Amino acid swaps in an antibody Fv modelled against a protein-tyrosine-phosphatase

The target was a protein-tyrosine-phosphatase from Actinomycetota: MNFKEIKSISVVCAGNICRSPIGEVVLRDRLDKAGLDIFVDSAGTGNWHEGEDANAKTVKVLRESGYEIAHTARQFKKQWFEERDLILVMDQDNLKNMLAIAPKEHAHKIQLMKKFDPKLNDLDDDHEDLIVPDPYHQPIDDFYEVLDMLEKAADGLVTLLKK

The starting Fv, numbered sequentially along each chain, was: VH: EVQLQQSGPELVKPGASVKISCKTSGYIFIFYVIYWVKQSLGKSLEWIGGNDPEDGYTTYKQFFKGKATLTVDKSSSTAYMELRSLTSEDSAVYYCARDRNGSPFRMSFWGQGTSVTVSS VL: DIVMTQSQKFMSTSVGDRVSVTCKSSQNVYNFVAWYQQKPGQSPKALIYSASNRVSGVPDHFTGSGSGTDFTLTISNVQSADLAEYFCQQYRNNPPTFGGGTKLEIK

Predicted structure:
Amino acid sequence: MNFKEIKSISVVCAGNICRSPIGEVVLRDRLDKAGLDIFVDSAGTGNWHEGEDANAKTVKVLRESGYEIAHTARQFKKQWFEERDLILVMDQDNLKNMLAIAPKEHAHKIQLMKKFDPKLNDLDDDHEDLIVPDPYHQPIDDFYEVLDMLEKAADGLVTLLKK
Amino acid sequence: EVQLQQSGPELVKPGASVKISCKTSGYIFIFYVIYWVKQSLGKSLEWIGGNDPEDGYTTYKQFFKGKATLTVDKSSSTAYMELRSLTSEDSAVYYCARDRNGSPFRMSFWGQGTSVTVSS
Amino acid sequence: DIVMTQSQKFMSTSVGDRVSVTCKSSQNVYNFVAWYQQKPGQSPKALIYSASNRVSGVPDHFTGSGSGTDFTLTISNVQSADLAEYFCQQYRNNPPTFGGGTKLEIK
């Protein structure tokens, strides 16, 4: 993958209300701080929550941690495989679902986001440590853990994008 | 590098119309909203409106809804603002500015400005 | 509409001084405030976003602070190149609104 040519990134989870909005907001923050003008959005593999705000605990964790969020949930559209240079998924179920609909020439764009954490980059795609757990129905502490995971992954990715 | 290049100065008569262009380069045009800002003589900045080139959605500050029309041409990566029924109160410098996606109304890049002078 | 008030229209200073430009919003805008610098004859340039984050490439002597309704841009070691007008802007609500500006002049 040629990181110099990445100009657009989409972060994808199942519902686009908990994990992928955190990933989007964190990644945008790190790109801005690095002076990288890269488009970032997020989406879900499903449409269950289309038109909804992010989960209230997602919003609370992000704002208490100093991040901006303005989010409306949406399902990932097939035409975005052409338009997005990198597609970051939260777990192996997301990976499977996205690969199932991706054109063959764009399948390489789909990556597990936690592979960009330098401590995890050597793990096989099926490794359980590459999961960003779904915090839906969980206490707010689980949302803070998701935030920490995605901050580490975003830091690693931005390091690669700066080279 | 991101650039927003606006059309040159306009000297026009009251009652006429003017169309200002904002040609963009160095980024993917449909990913970002283009905003327009008026700066009156004596330094006030006033948001006019915005146009999302992906779907053509436009928003206007209420005062400008009958005054300004915002359009885009995707094929040339150019945004336009037409001002109609010009009066001396429309004399100003007009800027286009690009958003930072995911941060609505945050203006990360600005054009060089277009001076419009309305004189009888 | 949210009114952004910069109570000082002009500030006079000397090279090397520390100055603070203030901005108040008519209602809570959280940290959704940007600061712009406009040098004579030029377009605005973004300095600060999210109240306190410097845009990449902006010198360290520009510092943004505040949240809620009270915001400050501090220039800690004024240089001749800092001679400009400074605008705050809220981007929490539609429409976005700007302060009236503060012109920094050197004695």
């Amino acid at each position: 993958m040629n990181f110099k040519e990445i100009k657009s990134i989409s972060v994808v989870c199942a519902g686009n209300i908990c994990r992928s909005p955190i990933g989007e907001v964190v990644l945008r923050d790190r790109l801005d701080k690095a002076g990288l003008d890269i488009f970032v959005d997020s989406a879900g593999t499903g449409n269950w929550h289309e038109g909804e705000d992010a989960n209230a605990k997602t919003v609370k964790v992000l704002r208490e941690s100093g991040y901006e969020i303005a989010h409306t949930a949406r399902q990932f559209k097939k035409q975005w495989f052409e338009e997005r240079d990198l597609i970051l998924v939260m777990d192996q179920d997301n990976l499977k679902n996205m690969l199932a609909i991706a054109p063959k020439e764009h399948a390489h764009k789909i990556q597990l986001m936690k592979k960009f954490d330098p401590k995890l980059n050597d793990l096989d795609d099926d490794h359980e440590d590459l999961i960003v757990p779904d915090p839906y129905h969980q206490p707010i502490d689980d949302f803070y853990e998701v935030l920490d995971m995605l901050e580490k992954a975003a830091d690693g990715l931005v390091t690669l994008l700066k080279k | 590098e991101v650039q927003l290049q606006q059309s040159g100065p306009e000297l026009v008569k009251p009652g006429a119309s003017v169309k200002i262009s904002c040609k963009t380069s160095g980024y993917i045009f449909i990913f970002y909203v283009i905003y327009w800002v008026k700066q009156s003589l004596g330094k006030s900045l006033e948001w006019i409106g915005g146009n999302d080139p992906e779907d053509g959605y436009t928003t206007y500050k209420q005062f400008f809804k009958g005054k300004a029309t915002l359009t885009v041409d995707k094929s040339s990566s150019t945004a336009y603002m037409e001002l109609r029924s010009l009066t001396s109160e429309d004399s100003a410098v007009y800027y286009c500015a690009r958003d930072r996606n995911g941060s609505p109304f945050r203006m990360s890049f600005w054009g060089q400005g277009t001076s419009v002078t309305v004189s009888s | 509409d949210i009114v952004m008030t910069q109570s000082q229209k002009f500030m006079s200073t000397s090279v090397g001084d520390r100055v603070s430009v203030t901005c108040k919003s008519s209602q809570n805008v959280y940290n959704f405030v940007a600061w712009y610098q406009q040098k004579p004859g030029q377009s605005p340039k973004a300095l600060i976003y999210s109240a306190s984050n410097r845009v990449s490439g902006v010198p360290d002597h520009f510092t943004g602070s505040g949240s809620g309704t009270d915001f400050t841009l501090t220039i800690s070691n004024v240089q001749s190149a800092d001679l400009a007008e400074y605008f705050c802007q809220q981007y929490r609500n539609n429409p976005p609104t700007f302060g009236g500006g503060t012109k920094l002049e050197i004695k």

All structures and binding effects were model predictions, and experiments might show otherwise.

The first design combined light p.Tyr49Asn + p.Ser50Tyr. Framework Tyr49 had grazed target Asp32 and Lys33, while Ser50 in CDR-L2 had hydrogen-bonded to target Glu68. The design ranked far worse than its parent, the starting Fv, and could not be placed reliably on the target. Crowding near target Glu68 was one possible cause, but the two swaps were not tested separately.

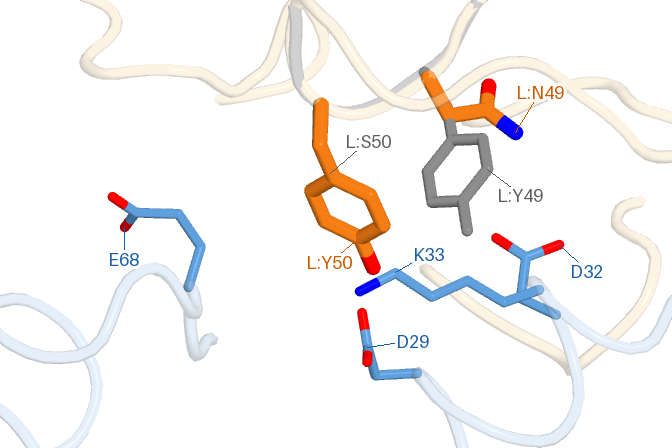
Light p.Tyr49Asn + p.Ser50Tyr, with old side chains in gray, new ones in orange, and target Asp29, Asp32, Lys33 and Glu68 in blue. Each close-up shows one of several predicted models, with close polar atoms joined by dashes; the text follows the consensus of the predictions, so the two can differ.

Heavy p.Tyr32Trp enlarged a CDR-H1 residue that had rested against target Phe39 and hydrogen-bonded to its backbone. The design was predicted to bind much more weakly, and no dependable pose emerged. Tryptophan lacks the hydroxyl, and its larger ring may also have fitted poorly.

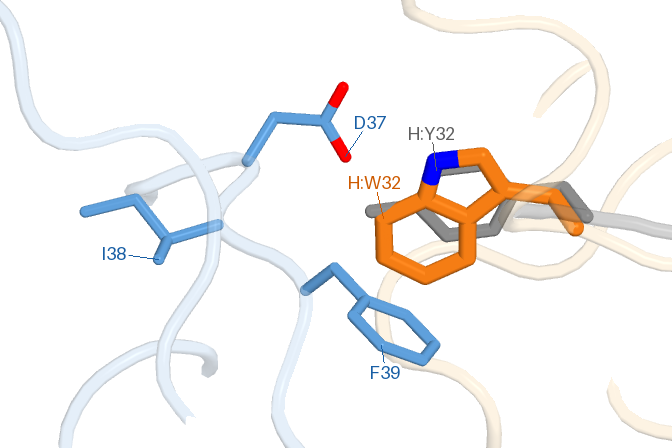
Heavy p.Tyr32Trp beside target Asp37, Ile38 and Phe39.

Light p.Ser56Lys replaced a CDR-L2 serine in marginal contact with target Asp32, Ala34 and Gly35. It ranked worse. The lysine lay against target Ala34 and Gly35 and hydrogen-bonded to the Ala34 backbone, added contacts that did not explain the decline.

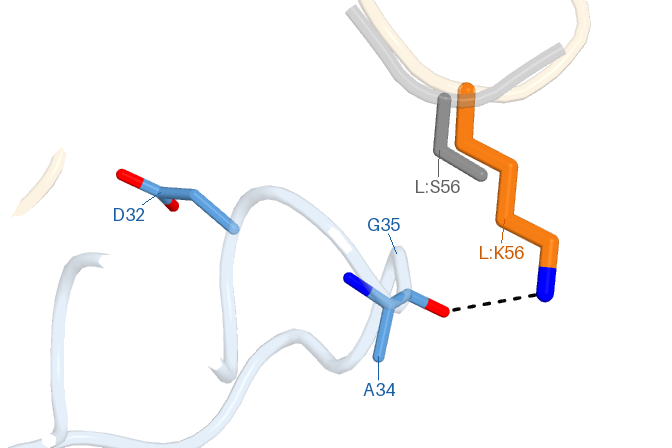
Light p.Ser56Lys with target Asp32, Ala34 and Gly35.

Light p.Tyr91Arg altered a CDR-L3 tyrosine that had both leaned on and hydrogen-bonded to target Glu68. By the model, this design was far less likely to bind, and its position was uncertain. Although arginine can pair with glutamate, its charge apparently could not replace the fit of the ring.

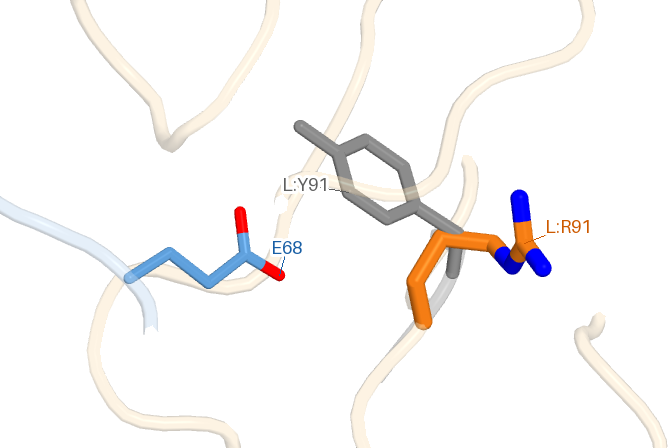
Light p.Tyr91Arg near target Glu68.

Heavy p.Phe31Ile + p.Tyr32Phe changed two CDR-H1 residues. Phe31 had contacted target Ser8, Phe39 and Glu83, and Tyr32 had engaged target Phe39. The pair ranked far worse. Both new side chains touched only target Phe39, and the backbone hydrogen bond disappeared. Heavy Ile30 reached target Glu83 and heavy Glu54 bonded to target Gln79 and Trp80, while heavy Arg100 lost its packing against target Arg28 and Asp32. The missing hydroxyl was a plausible cause, though this design alone could not establish that.

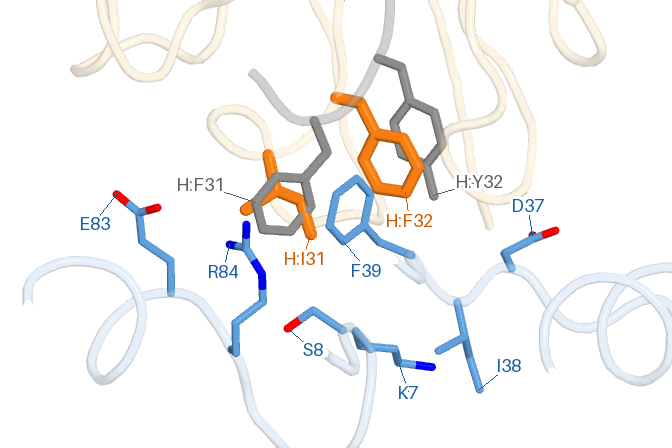
Heavy p.Phe31Ile + p.Tyr32Phe among target residues including Ser8, Phe39 and Glu83.

Heavy p.Gly102Asp added a side chain in CDR-H3, where glycine had just brushed target Arg28. Predicted binding was much weaker, with no well-defined complex. The loop may have needed glycine's flexibility, or nearby target Glu24 and Asp41 may have repelled the new carboxylate.

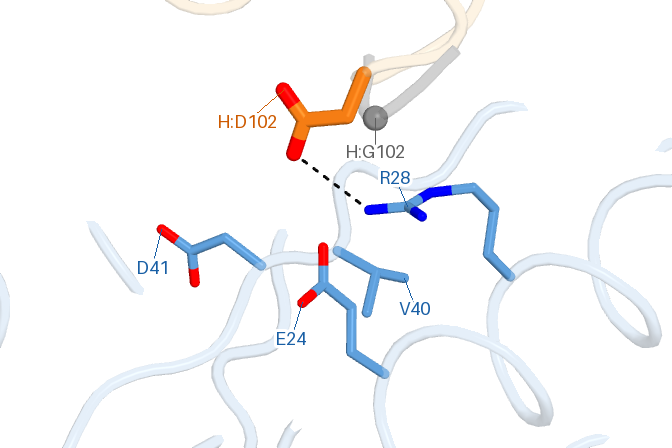
Heavy p.Gly102Asp with target Glu24, Arg28, Val40 and Asp41.

Heavy p.Arg106Asn replaced a CDR-H3 arginine that had formed a salt bridge with target Asp32. The design ranked far worse. Asparagine made no lasting contact, and heavy Arg100 again stopped packing against target Arg28 and Asp32. The shorter, neutral side chain probably could not make up for the charge pair.

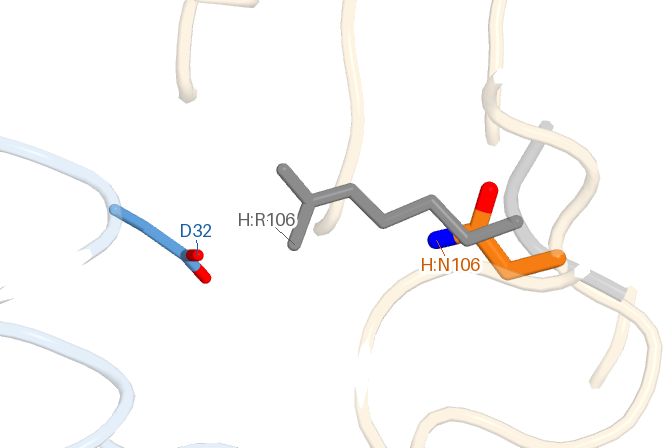
Heavy p.Arg106Asn near target Asp32.

Heavy p.Phe31Ile + p.Met107Ile changed the ring lying against target Ser8, Phe39 and Glu83, together with a CDR-H3 methionine that had no consistent target contact. This design was predicted to bind more tightly and became the parent. In a shifted pose, heavy Ile31 touched target Phe39 and Glu83, heavy Ile28 met target Lys7, heavy Ile30 met target Glu83, and heavy Glu54 hydrogen-bonded to target Trp80. Heavy Arg100 left the like-charged target Arg28 and stopped packing against target Asp32, but this had also happened in poorer designs. The loops may have settled into a better fit, although neither swap could be credited alone.

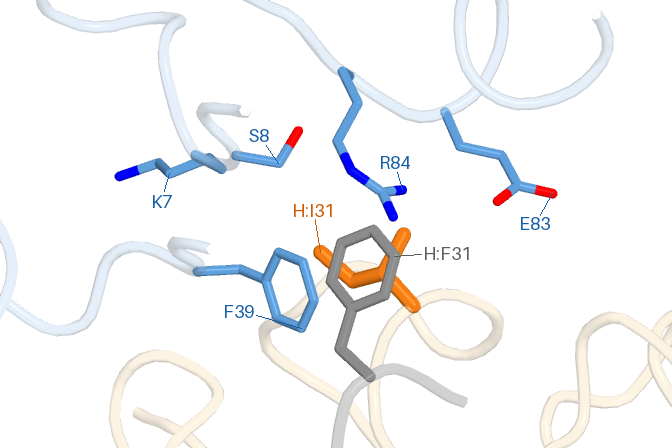
Heavy p.Phe31Ile with target Lys7, Ser8, Phe39, Glu83 and Arg84.

Heavy p.Tyr32Phe was then made alone, at the tyrosine that lay on target Phe39 and bonded to its backbone. It ranked far worse than the new parent. The ring contact survived but the hydrogen bond did not. Also lost were the heavy Ile28 contact with target Lys7 and the backbone bonds from heavy Asn101 and Gly102 to target Asp37 and Arg28, respectively. Since only a hydroxyl had been removed, that group probably helped position the wider interface.

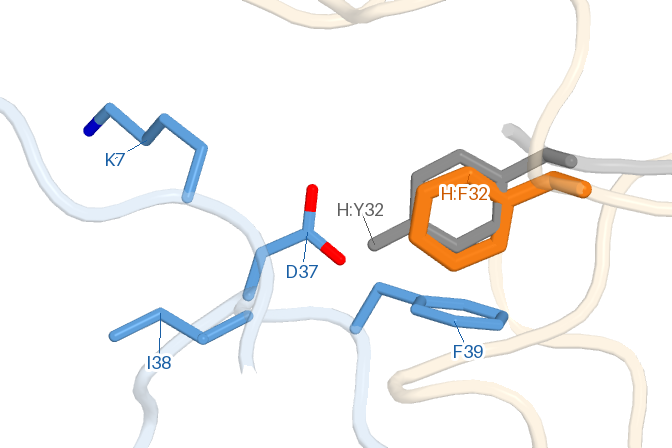
Heavy p.Tyr32Phe beside target Lys7, Asp37, Ile38 and Phe39.

Light p.Tyr30Asp exchanged a CDR-L1 ring that had rested on target Arg63 and Glu68. The design was predicted to bind more weakly. Aspartate formed a salt bridge with target Arg63, which apparently did not repay the lost packing.

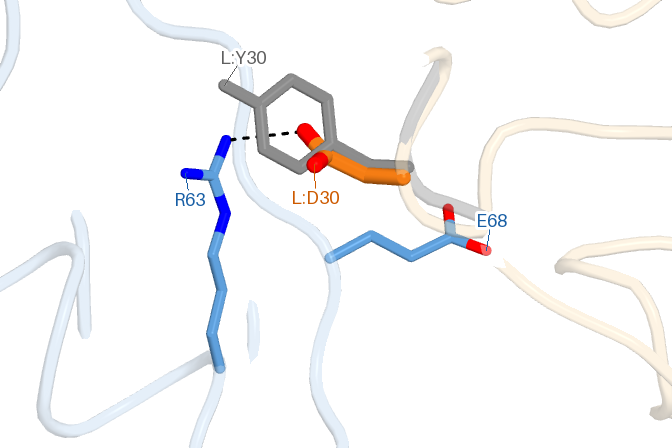
Light p.Tyr30Asp with target Arg63 and Glu68.

Heavy p.Tyr32Asp put a short acid in place of the tyrosine bonded to target Phe39. The model made this design far less likely to bind and found no reliable pose. Aspartate presumably supplied neither the ring's surface nor the hydroxyl's reach.

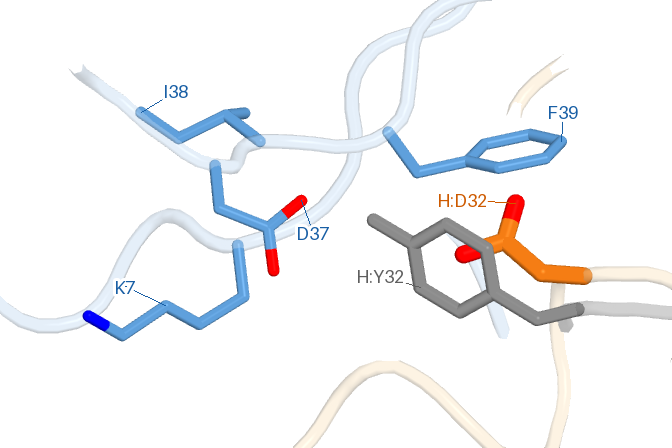
Heavy p.Tyr32Asp overlaid on the parent's pose, with target Lys7, Asp37, Ile38 and Phe39.

Light p.Tyr30Gln + p.Asn31Ser altered CDR-L1 neighbours that had both touched target Glu68, with Tyr30 also contacting target Arg63. The design ranked far worse, and its placement was unresolved. Reduced packing around target Glu68 may have been responsible, with each swap's share unknown.

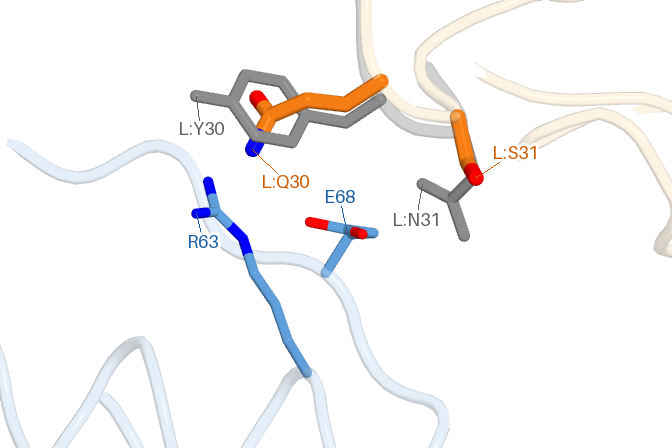
Light p.Tyr30Gln + p.Asn31Ser overlaid on the parent's pose, with target Arg63 and Glu68.

Heavy p.Arg106Ser again changed the salt-bridge partner of target Asp32. It ranked worse. Serine held no stable contact, although heavy Arg100 now touched target Asp32 and heavy Asn101 hydrogen-bonded to it. Other contacts with target Lys7, Asp37 and Glu83 were lost. As with asparagine, removing the charge pair seemed costly.

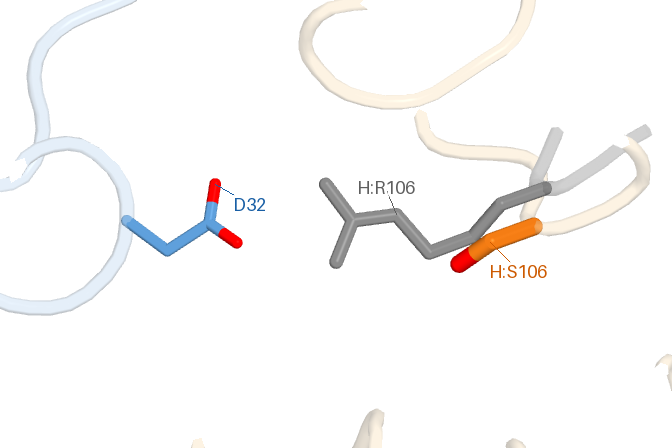
Heavy p.Arg106Ser near target Asp32.

Light p.Asn31Glu + p.Tyr49Gly replaced residues that had lain against target Glu68 and Asp32, respectively. The pair was predicted to bind much more weakly. Neither new residue stayed in touch with the target, and heavy-chain contacts with target Lys7, Arg28 and Glu83 were lost. Repulsion from target Glu68, removal of the framework ring, or both could have contributed.

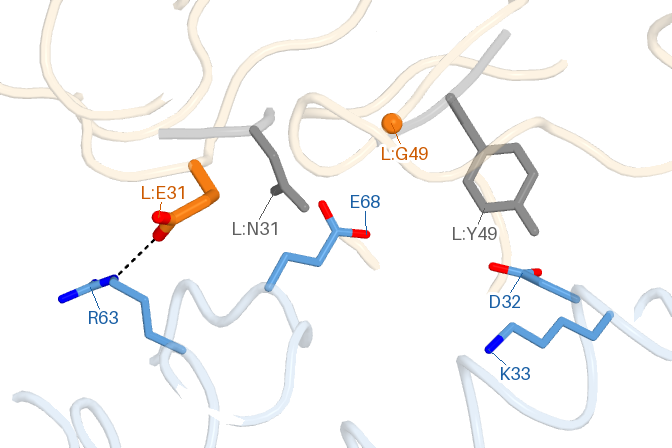
Light p.Asn31Glu + p.Tyr49Gly with target Asp32, Lys33, Arg63 and Glu68.

Light p.Tyr30Gly changed the tyrosine spanning target Arg63 and Glu68. By the model, the design was less likely to bind. Glycine only skimmed target Glu68, and heavy Ile28 parted from target Lys7. Together with the aspartate result, this suggested that the ring's bulk was useful.

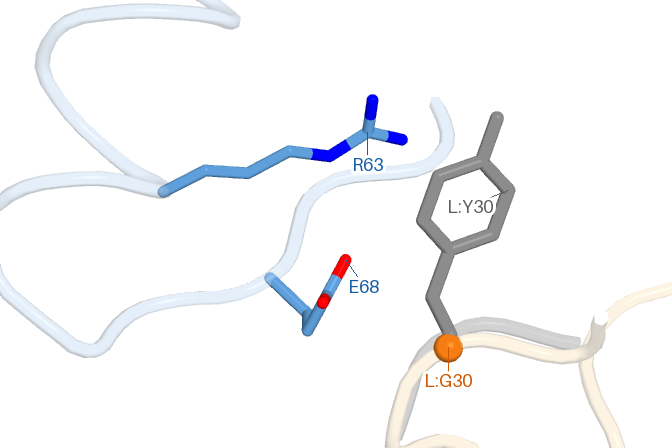
Light p.Tyr30Gly beside target Arg63 and Glu68.

Heavy p.Glu54Ser replaced a CDR-H2 glutamate that had hydrogen-bonded to target Trp80 and sat against target Glu83. The design ranked better and became the parent. Serine hydrogen-bonded to target Gln79 and Glu83, and heavy Ile31 gained contact with target Ser8. The swap likely exchanged repulsion between two acids for a favorable polar contact.

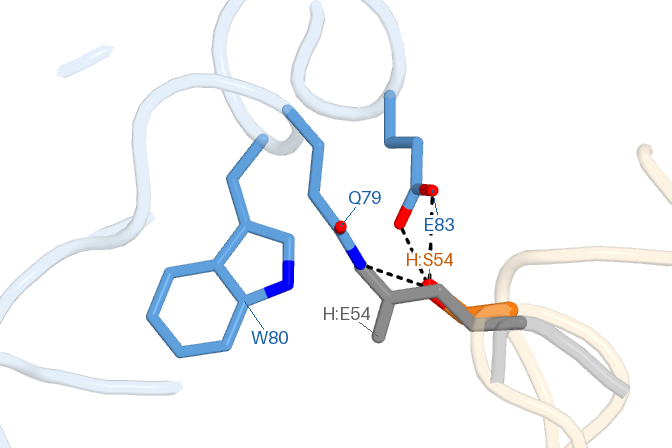
Heavy p.Glu54Ser with target Gln79, Trp80 and Glu83.

Heavy p.Ser103Met lengthened a CDR-H3 residue that had scarcely reached target Arg28. The design was predicted to bind more tightly, and the swap was kept. Methionine packed against target Arg28, probably because its flexible, nonpolar chain suited the arginine's aliphatic portion.

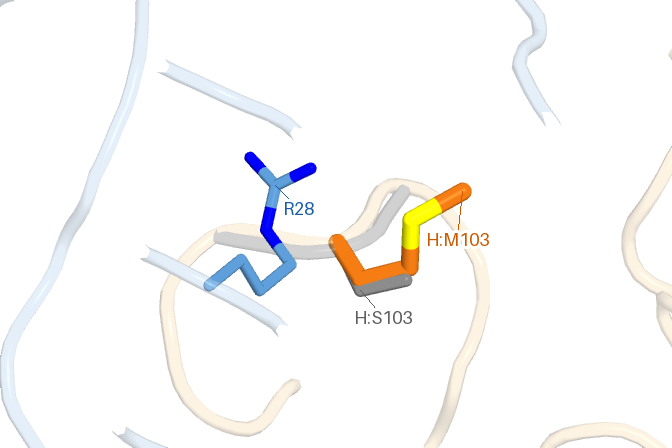
Heavy p.Ser103Met near target Arg28.

The best design overall carried heavy p.Phe31Ile + p.Glu54Ser + p.Ser103Met + p.Met107Ile, ranked far better than the start and had a confidently predicted interface: VH: EVQLQQSGPELVKPGASVKISCKTSGYIFIIYVIYWVKQSLGKSLEWIGGNDPSDGYTTYKQFFKGKATLTVDKSSSTAYMELRSLTSEDSAVYYCARDRNGMPFRISFWGQGTSVTVSS VL: DIVMTQSQKFMSTSVGDRVSVTCKSSQNVYNFVAWYQQKPGQSPKALIYSASNRVSGVPDHFTGSGSGTDFTLTISNVQSADLAEYFCQQYRNNPPTFGGGTKLEIK

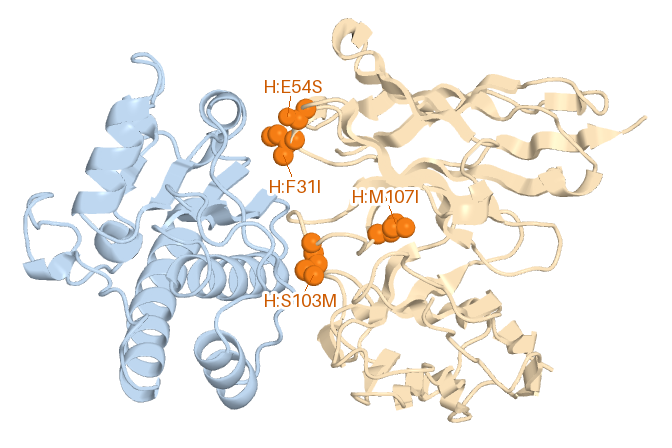
The final complex, with the target in pale blue, the binder in pale orange and side chains that differ from the start as orange spheres.

For this target, the predictions favored tyrosine at heavy 32, with both ring and hydroxyl engaging target Phe39, and arginine at heavy 106, paired with target Asp32. They also favored a small, neutral hydrogen-bond donor at heavy 54 beside target Glu83, glycine at heavy 102, a longer nonpolar side chain at heavy 103 against target Arg28, and isoleucines at heavy 31 and 107 as a pair. The modelled interface further included salt bridges from heavy Arg98 to target Asp37 and from heavy Asp55 to target Lys77, and bonds from heavy Asn101 to the target backbone, although these positions were never varied.

In the light chain, the predictions favored keeping Tyr30 and Tyr91, with less direct support from paired swaps for Asn31, Tyr49 and Ser50. They argued against trading those rings for charged or small residues, placing lysine at light 56, removing the heavy Tyr32 hydroxyl or the heavy Arg106 charge, and having an acid at heavy 54 or 102.